Scientist: What is the target here, and where does the binder sit on it?

Colleague: It is a HIRAN domain-containing protein from Microbacteriaceae, possibly just one domain of it. HIRAN domains are best known from the human repair protein HLTF, where the domain binds DNA ends. The site combines a helix rich in alanine (A79, A80, A83 and A84, with K81 and L85), a strand running T26 to R29, and a stretch from L114 to P118. Much of its charge is positive: R27, R29, K31, K81, K116 and R121. E24 and D61 are the acidic exceptions.

Scientist: These are the sequences we start from, the binder being a 91-residue minibinder.
Target: MWPFKRRRAASSVPVGAVDLRGLESTRVRVKGTAHYVAQELRESMGGPVYVLRREPGNPHDGWALAVWWGEQRVGYVSAAKAAALSPLLDRVGDTFVVSGMGAYTNSTRLWVDLPKVPALRAFVGSRSVGGSSTF
Starting binder: EEEEDDDDEDEEEEDFLEEFAELLASSDDPDDIELRAIFYAYYDAMARVFRGASAETRLEILRAFGRFFARGPSPEEFREFMERILRAARQ

Colleague: Keep in mind that everything we say about structures and outcomes comes from a model's prediction; nothing has been measured in a laboratory.

Scientist: First variant: S26->L, on the binder's first helix. S26 hydrogen-bonds to target E24. Better binder, worse binder, or equivalent?

Colleague: Better binder, by prediction, so L26 is carried forward. The pose shifts, and L26 now lies against target T26, K81 and L114, with a backbone-to-backbone hydrogen bond to V117. Binder L23 gives up its own such bond to V117 and moves onto A80. Probably the greasy side chain suits this partly nonpolar patch better than a small polar one.

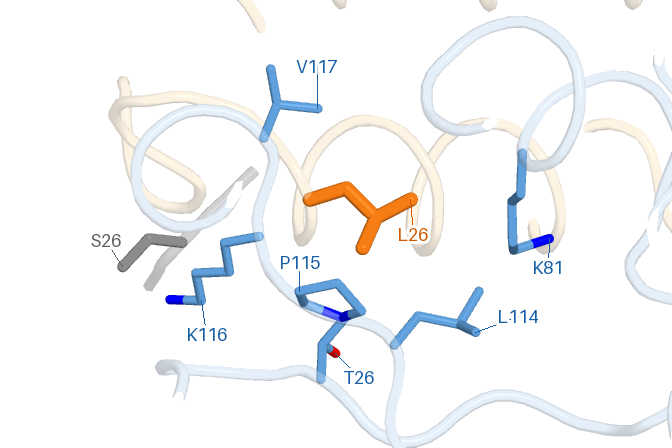
Close-up of S26->L, the old binder laid onto the new pose, with the old side chain gray, the new one orange and target residues T26, K81, L114, P115, K116 and V117 blue. Here and below, any dashes link polar atoms that lie close in one sampled model; the description keeps to bonds found in a majority of the models.

Scientist: At the same position, how does L26->D change affinity for the target? L26 has the contacts you just described.

Colleague: Probably lowers it, and the predicted drop is large. The running best keeps L26. D26 only comes near target K116, and the pose shifts again, returning L23 to its backbone bond with V117. An opposite charge close by seemingly doesn't make up for the lost nonpolar contact.

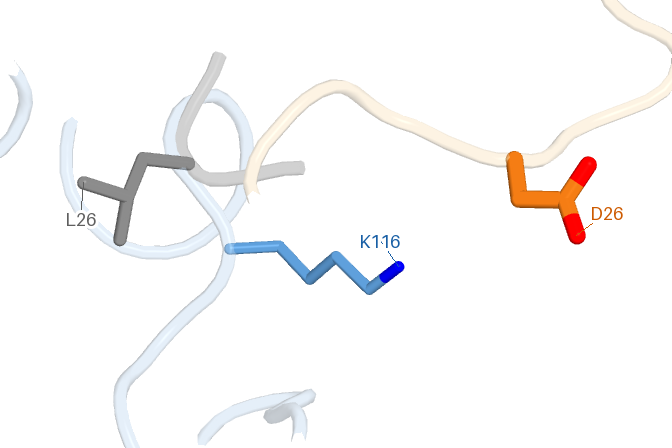
Close-up of L26->D, the old binder laid onto the new pose, with target K116 drawn.

Scientist: Now two mutations together: L26->R and S27->V. S27 sits next along the helix, just within reach of target P118. Would the pair help or hurt the interaction with the target?

Colleague: Hurt, and badly, according to the prediction, so neither is kept. The model finds no placement it can trust, so there are no new contacts to read. Arginine would bring positive charge close to K81 and K116, which may be part of it, but the two mutations can't be separated here.

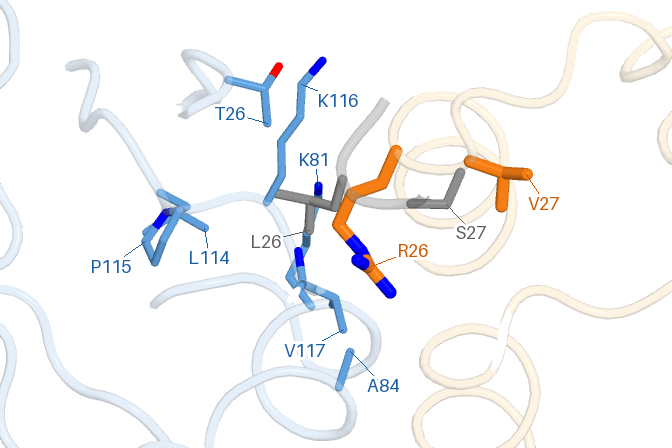
Close-up of L26->R and S27->V, with target residues T26, K81, A84, L114, P115, K116 and V117 drawn.

Scientist: Over to the third helix, with R67->K. R67 lies against target W63. Tighter or looser binding?

Colleague: Looser, the model predicts, so R67 stays. K67 leaves the tryptophan and only just reaches A83 and A84. Both side chains are positive, so charge is an unlikely cause; arginine's flat end group probably suits an aromatic ring better.

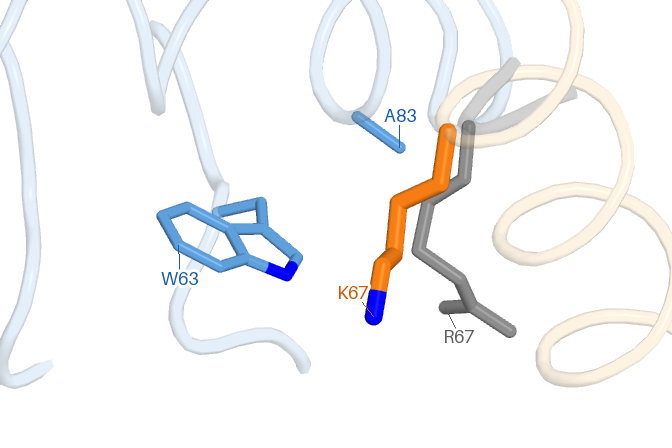
Close-up of R67->K, with target residues W63 and A83 drawn.

Scientist: E22->M, back on the first helix. E22 packs against target K81 and forms a salt bridge with it. In the computational model, does the mutation tighten or loosen the complex with the target?

Colleague: It loosens the modelled complex, and E22 is retained. M22 still touches K81 and adds V28, but it carries no charge, so the salt bridge is gone. That loss likely outweighs the extra nonpolar contact.

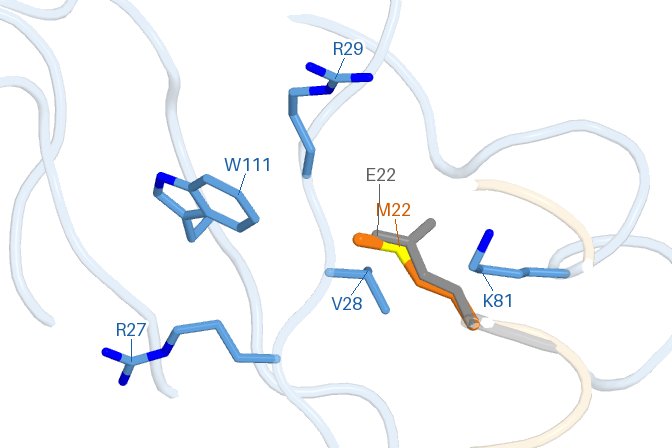
Close-up of E22->M, with target residues R27, V28, R29, K81 and W111 drawn.

Scientist: R71->K, on the third helix. R71 is only loosely near target R121. Better binder, worse binder, or equivalent?

Colleague: Worse binder, by a wide margin in the prediction; R71 stays. The variant has no reliable pose. The contacts don't explain so large a drop, since the charge is the same and R71 touched little to begin with.

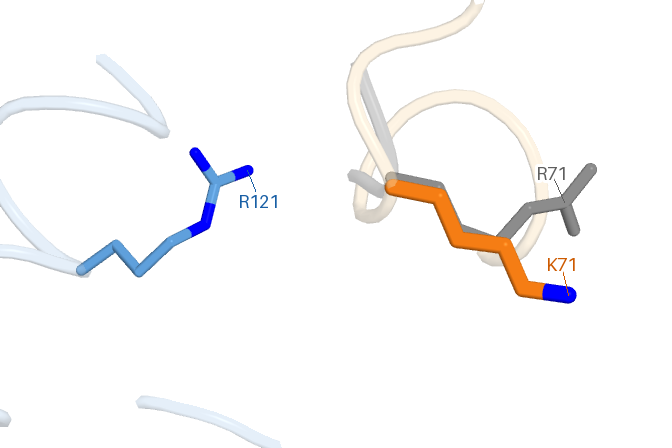
Close-up of R71->K, the variant laid onto the earlier design's pose, with target R121 drawn.

Scientist: L23->V, on the first helix. L23 rests on target A80. How does this change affinity for the target?

Colleague: Probably lowers it, with a large predicted loss, so the leucine remains. V23 touches A80 and K81, and elsewhere binder D7 gains a salt bridge with target R109. On contacts alone that looks no poorer. Valine's smaller size may matter, but the contacts don't show why the drop is so big.

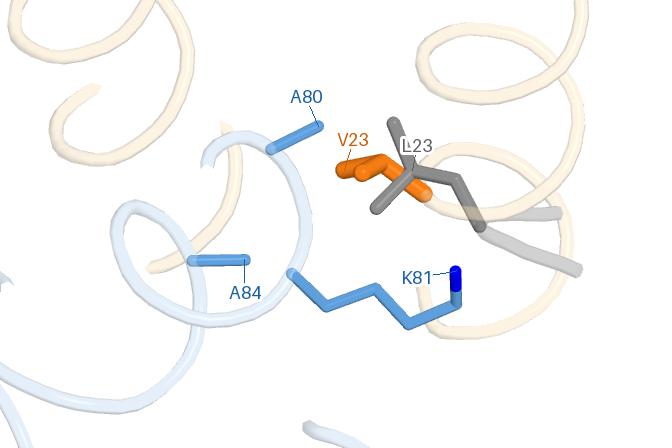
Close-up of L23->V, with target residues A80, K81 and A84 drawn.

Scientist: And L23->E, replacing the same contact with A80? Would it help or hurt the interaction with the target?

Colleague: Hurt, and severely, in the prediction. L23 stays in the running best. The model can't place this variant with any certainty. A charged side chain is a likely misfit where leucine was resting on alanine.

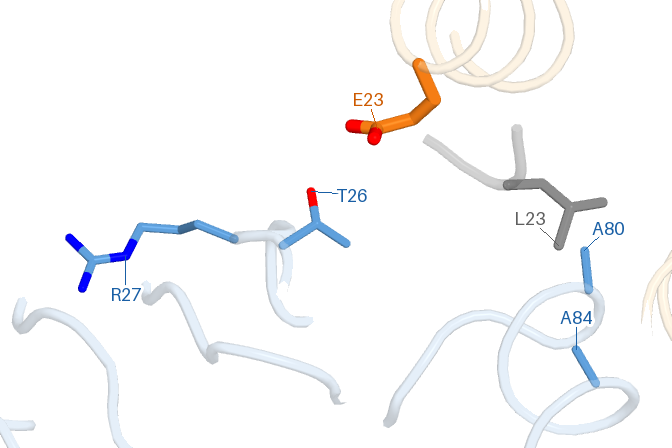
Close-up of L23->E, the variant laid onto the earlier design's pose, with target residues T26, R27, A80 and A84 drawn.

Scientist: Next, D6->R with G66->L. D6, in a loop, is just in range of target A34; G66, on the third helix, lies close to A80, A83 and A84. Tighter or looser binding?

Colleague: Looser, and by a lot, the model predicts; both original residues stay. Again there is no dependable pose. Leucine may be too bulky so close to the target helix, but D6->R changes a charge at the same time, so the blame can't be assigned.

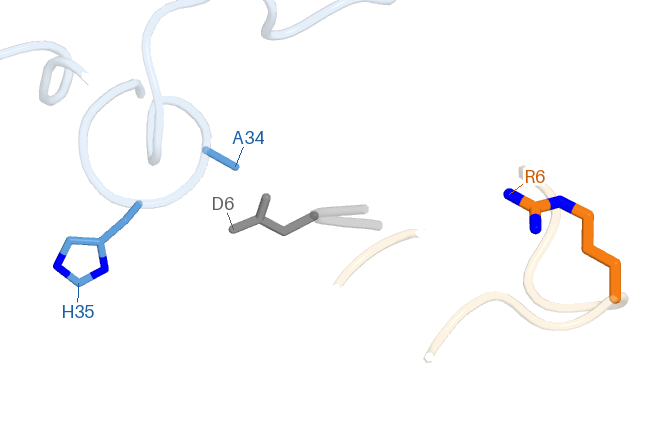
Close-up of D6->R, the variant laid onto the earlier design's pose, with target residues A34 and H35 drawn.

Scientist: Then take position 66 alone: G66->I, with the same three alanines nearby. In the computational model, does it tighten or loosen the complex with the target?

Colleague: It loosens the modelled complex greatly, and G66 is kept. No trustworthy pose comes out. So a bulky side chain here is enough for a large predicted loss, probably for lack of room. What D6->R contributed earlier remains unknown.

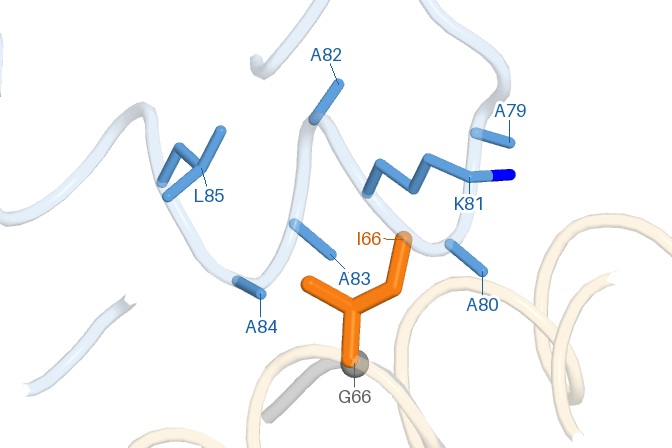
Close-up of G66->I, the variant laid onto the earlier design's pose, with target residues A79, A80, K81, A82, A83, A84 and L85 drawn.

Scientist: L62->Y, on the same helix. L62 packs against target A80. Better binder, worse binder, or equivalent?

Colleague: Worse binder, far worse in the prediction, so L62 stays for now. The interface can't be modelled with confidence. Tyrosine's larger ring may not fit against the alanine.

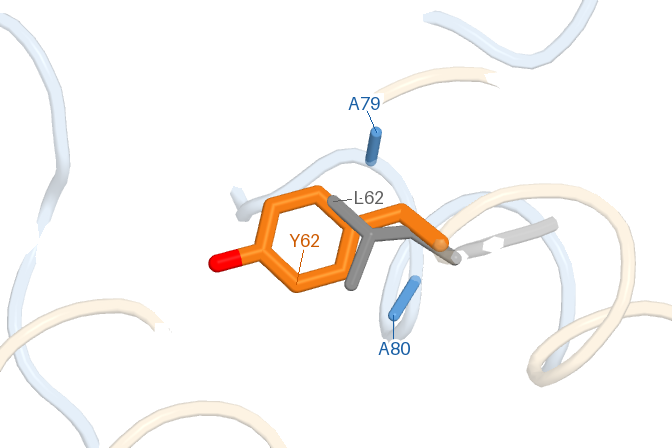
Close-up of L62->Y, with target residues A79 and A80 drawn.

Scientist: E11->D, on the first helix. E11 has no lasting contact with the target. How does this change affinity?

Colleague: Probably leaves it unchanged, as predicted, and the running best keeps E11. D11 has no lasting contact either. The charge is the same and neither residue touches the target, so little change is unsurprising.

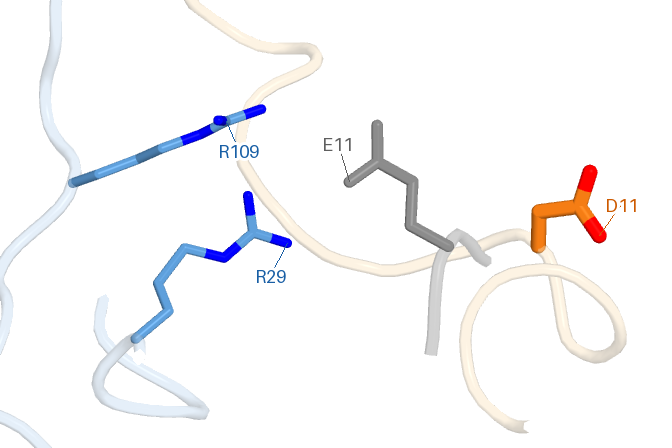
Close-up of E11->D, with target residues R29 and R109 drawn.

Scientist: S27->A, with S27 still only grazing target P118. Would it help or hurt the interaction with the target?

Colleague: Help, and the predicted gain is large. A27 joins L26 in the running best. It sits at the edge of V117 and P118, a modest change in contact. A small nonpolar residue may suit those neighbors, but the contacts don't account for the size of the gain.

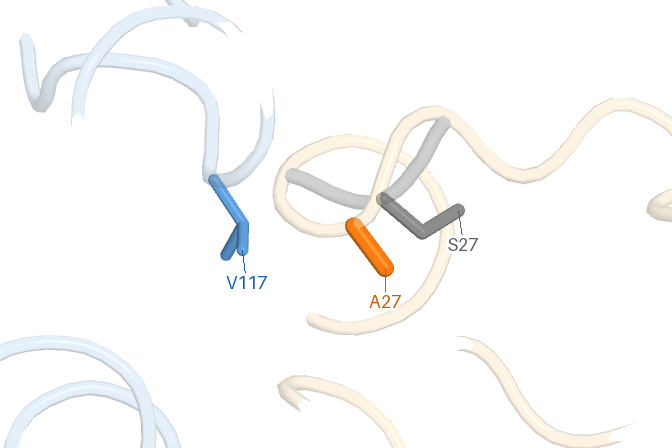
Close-up of S27->A, with target V117 drawn.

Scientist: On that background, E22->D together with L23->N. E22 packs on target V28 and K81 and holds its salt bridge with K81; L23 packs on A80. Tighter or looser binding?

Colleague: Looser, much looser by prediction, so both residues stay. No clear pose emerges. Aspartate keeps the charge on a shorter side chain, while asparagine puts a polar group where leucine was. Either might be at fault, and this variant can't say which.

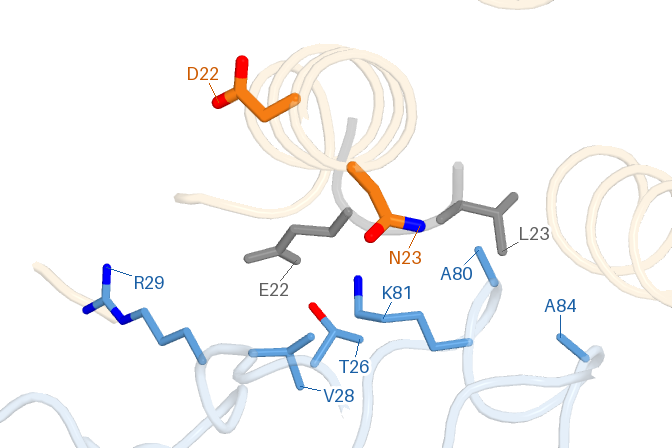
Close-up of E22->D and L23->N, the variant laid onto the earlier design's pose, with target residues T26, V28, R29, A80, K81 and A84 drawn.

Scientist: E4->N with A27->W. E4, in a loop, has no steady contact with the target; A27 skirts V117 and P118. In the computational model, does the pair tighten or loosen the complex?

Colleague: It loosens the modelled complex severely, and neither is kept. N4 still touches nothing lastingly, and W27 stays at the fringe of V117 and P118. The pose shifts, though, and binder D28 loses its salt bridge with target K116. Tryptophan's bulk could be what displaces it, but the mutations came together.

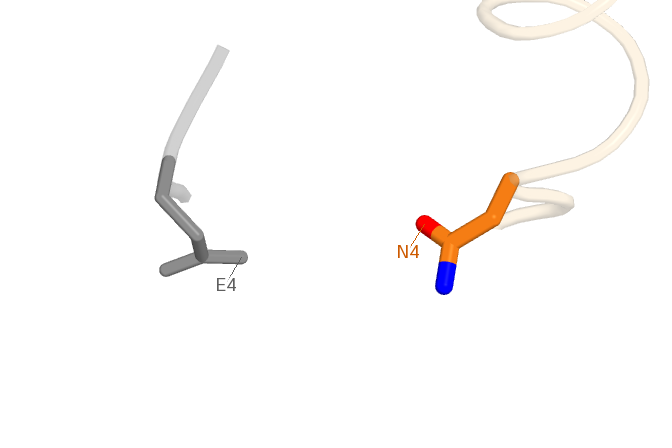
Close-up of E4->N, the old binder laid onto the new pose, with no target residue close enough to be drawn.

Scientist: L62->S with R63->Q, on the third helix. L62 packs on target A80; R63 packs on D61 and A83 and has a salt bridge with D61. Better binder, worse binder, or equivalent?

Colleague: Better binder, the model predicts, and both mutations are carried forward. S62 still packs on A80. Q63 trades the salt bridge for a hydrogen bond to D61 and lies against W63 and A83. Perhaps the small serine fits well beside the alanine, but the credit can't be divided between the two.

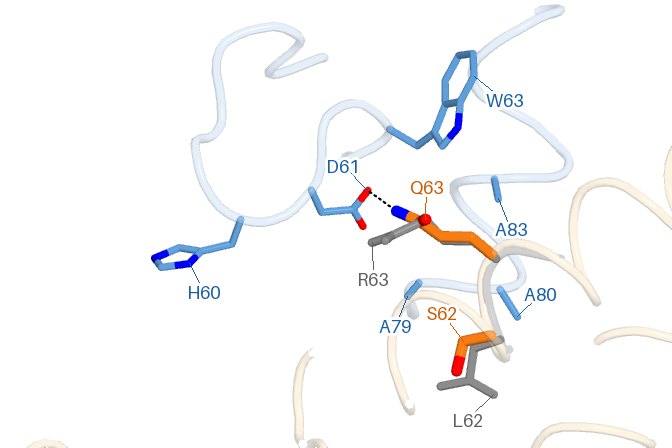
Close-up of R63->Q and L62->S, with target residues H60, D61, W63, A79, A80 and A83 drawn.

Scientist: So which design is the overall best?

Colleague: This last one, with S26->L, S27->A, L62->S and R63->Q. It is predicted to be a far better binder than the start.
Final binder: EEEEDDDDEDEEEEDFLEEFAELLALADDPDDIELRAIFYAYYDAMARVFRGASAETRLEISQAFGRFFARGPSPEEFREFMERILRAARQ

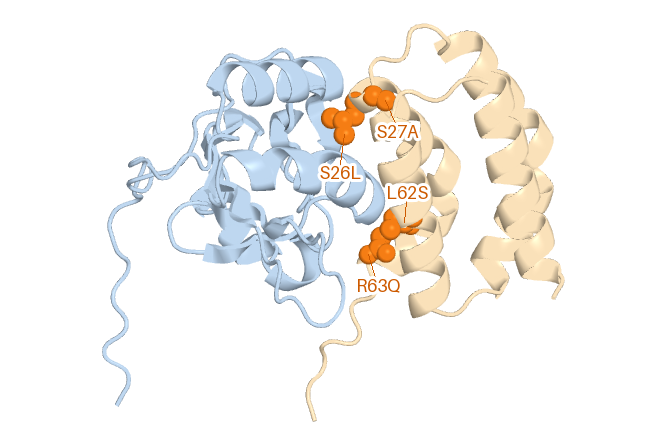
The whole final complex, target pale blue and binder pale orange, with the side chains that differ from the start as orange spheres.

Scientist: What does this target want from a binder, then?

Colleague: On the first helix, the predictions favor leucine at 26, against target T26, K81, L85 and L114. Serine ranks lower there, and aspartate far lower. They also favor leucine at 23, on A80 and K81: valine and glutamate each cost a lot. Glutamate at 22 should keep its charge for K81. Binder D15, E19 and D28 also form salt bridges, with R29, with K31 and K81, and with K116, though none of the three was varied. Position 27 seems to want something small, and alanine is preferred to serine; valine and tryptophan fared badly, but only alongside other mutations.

Scientist: And the third helix?

Colleague: Keep glycine at 66, close to the target's alanines, and arginine at 67 and 71, although the reason at 71 is unclear. Tyrosine at 62 is predicted to be very costly, while serine there is accepted alongside glutamine at 63, which reaches D61 and W63. In short, the predictions favor acids facing the target's lysines and arginines, leucines at 23 and 26, and little bulk against the alanine-rich helix. They warn against charge at 23, an acid at 26 and large side chains at 66.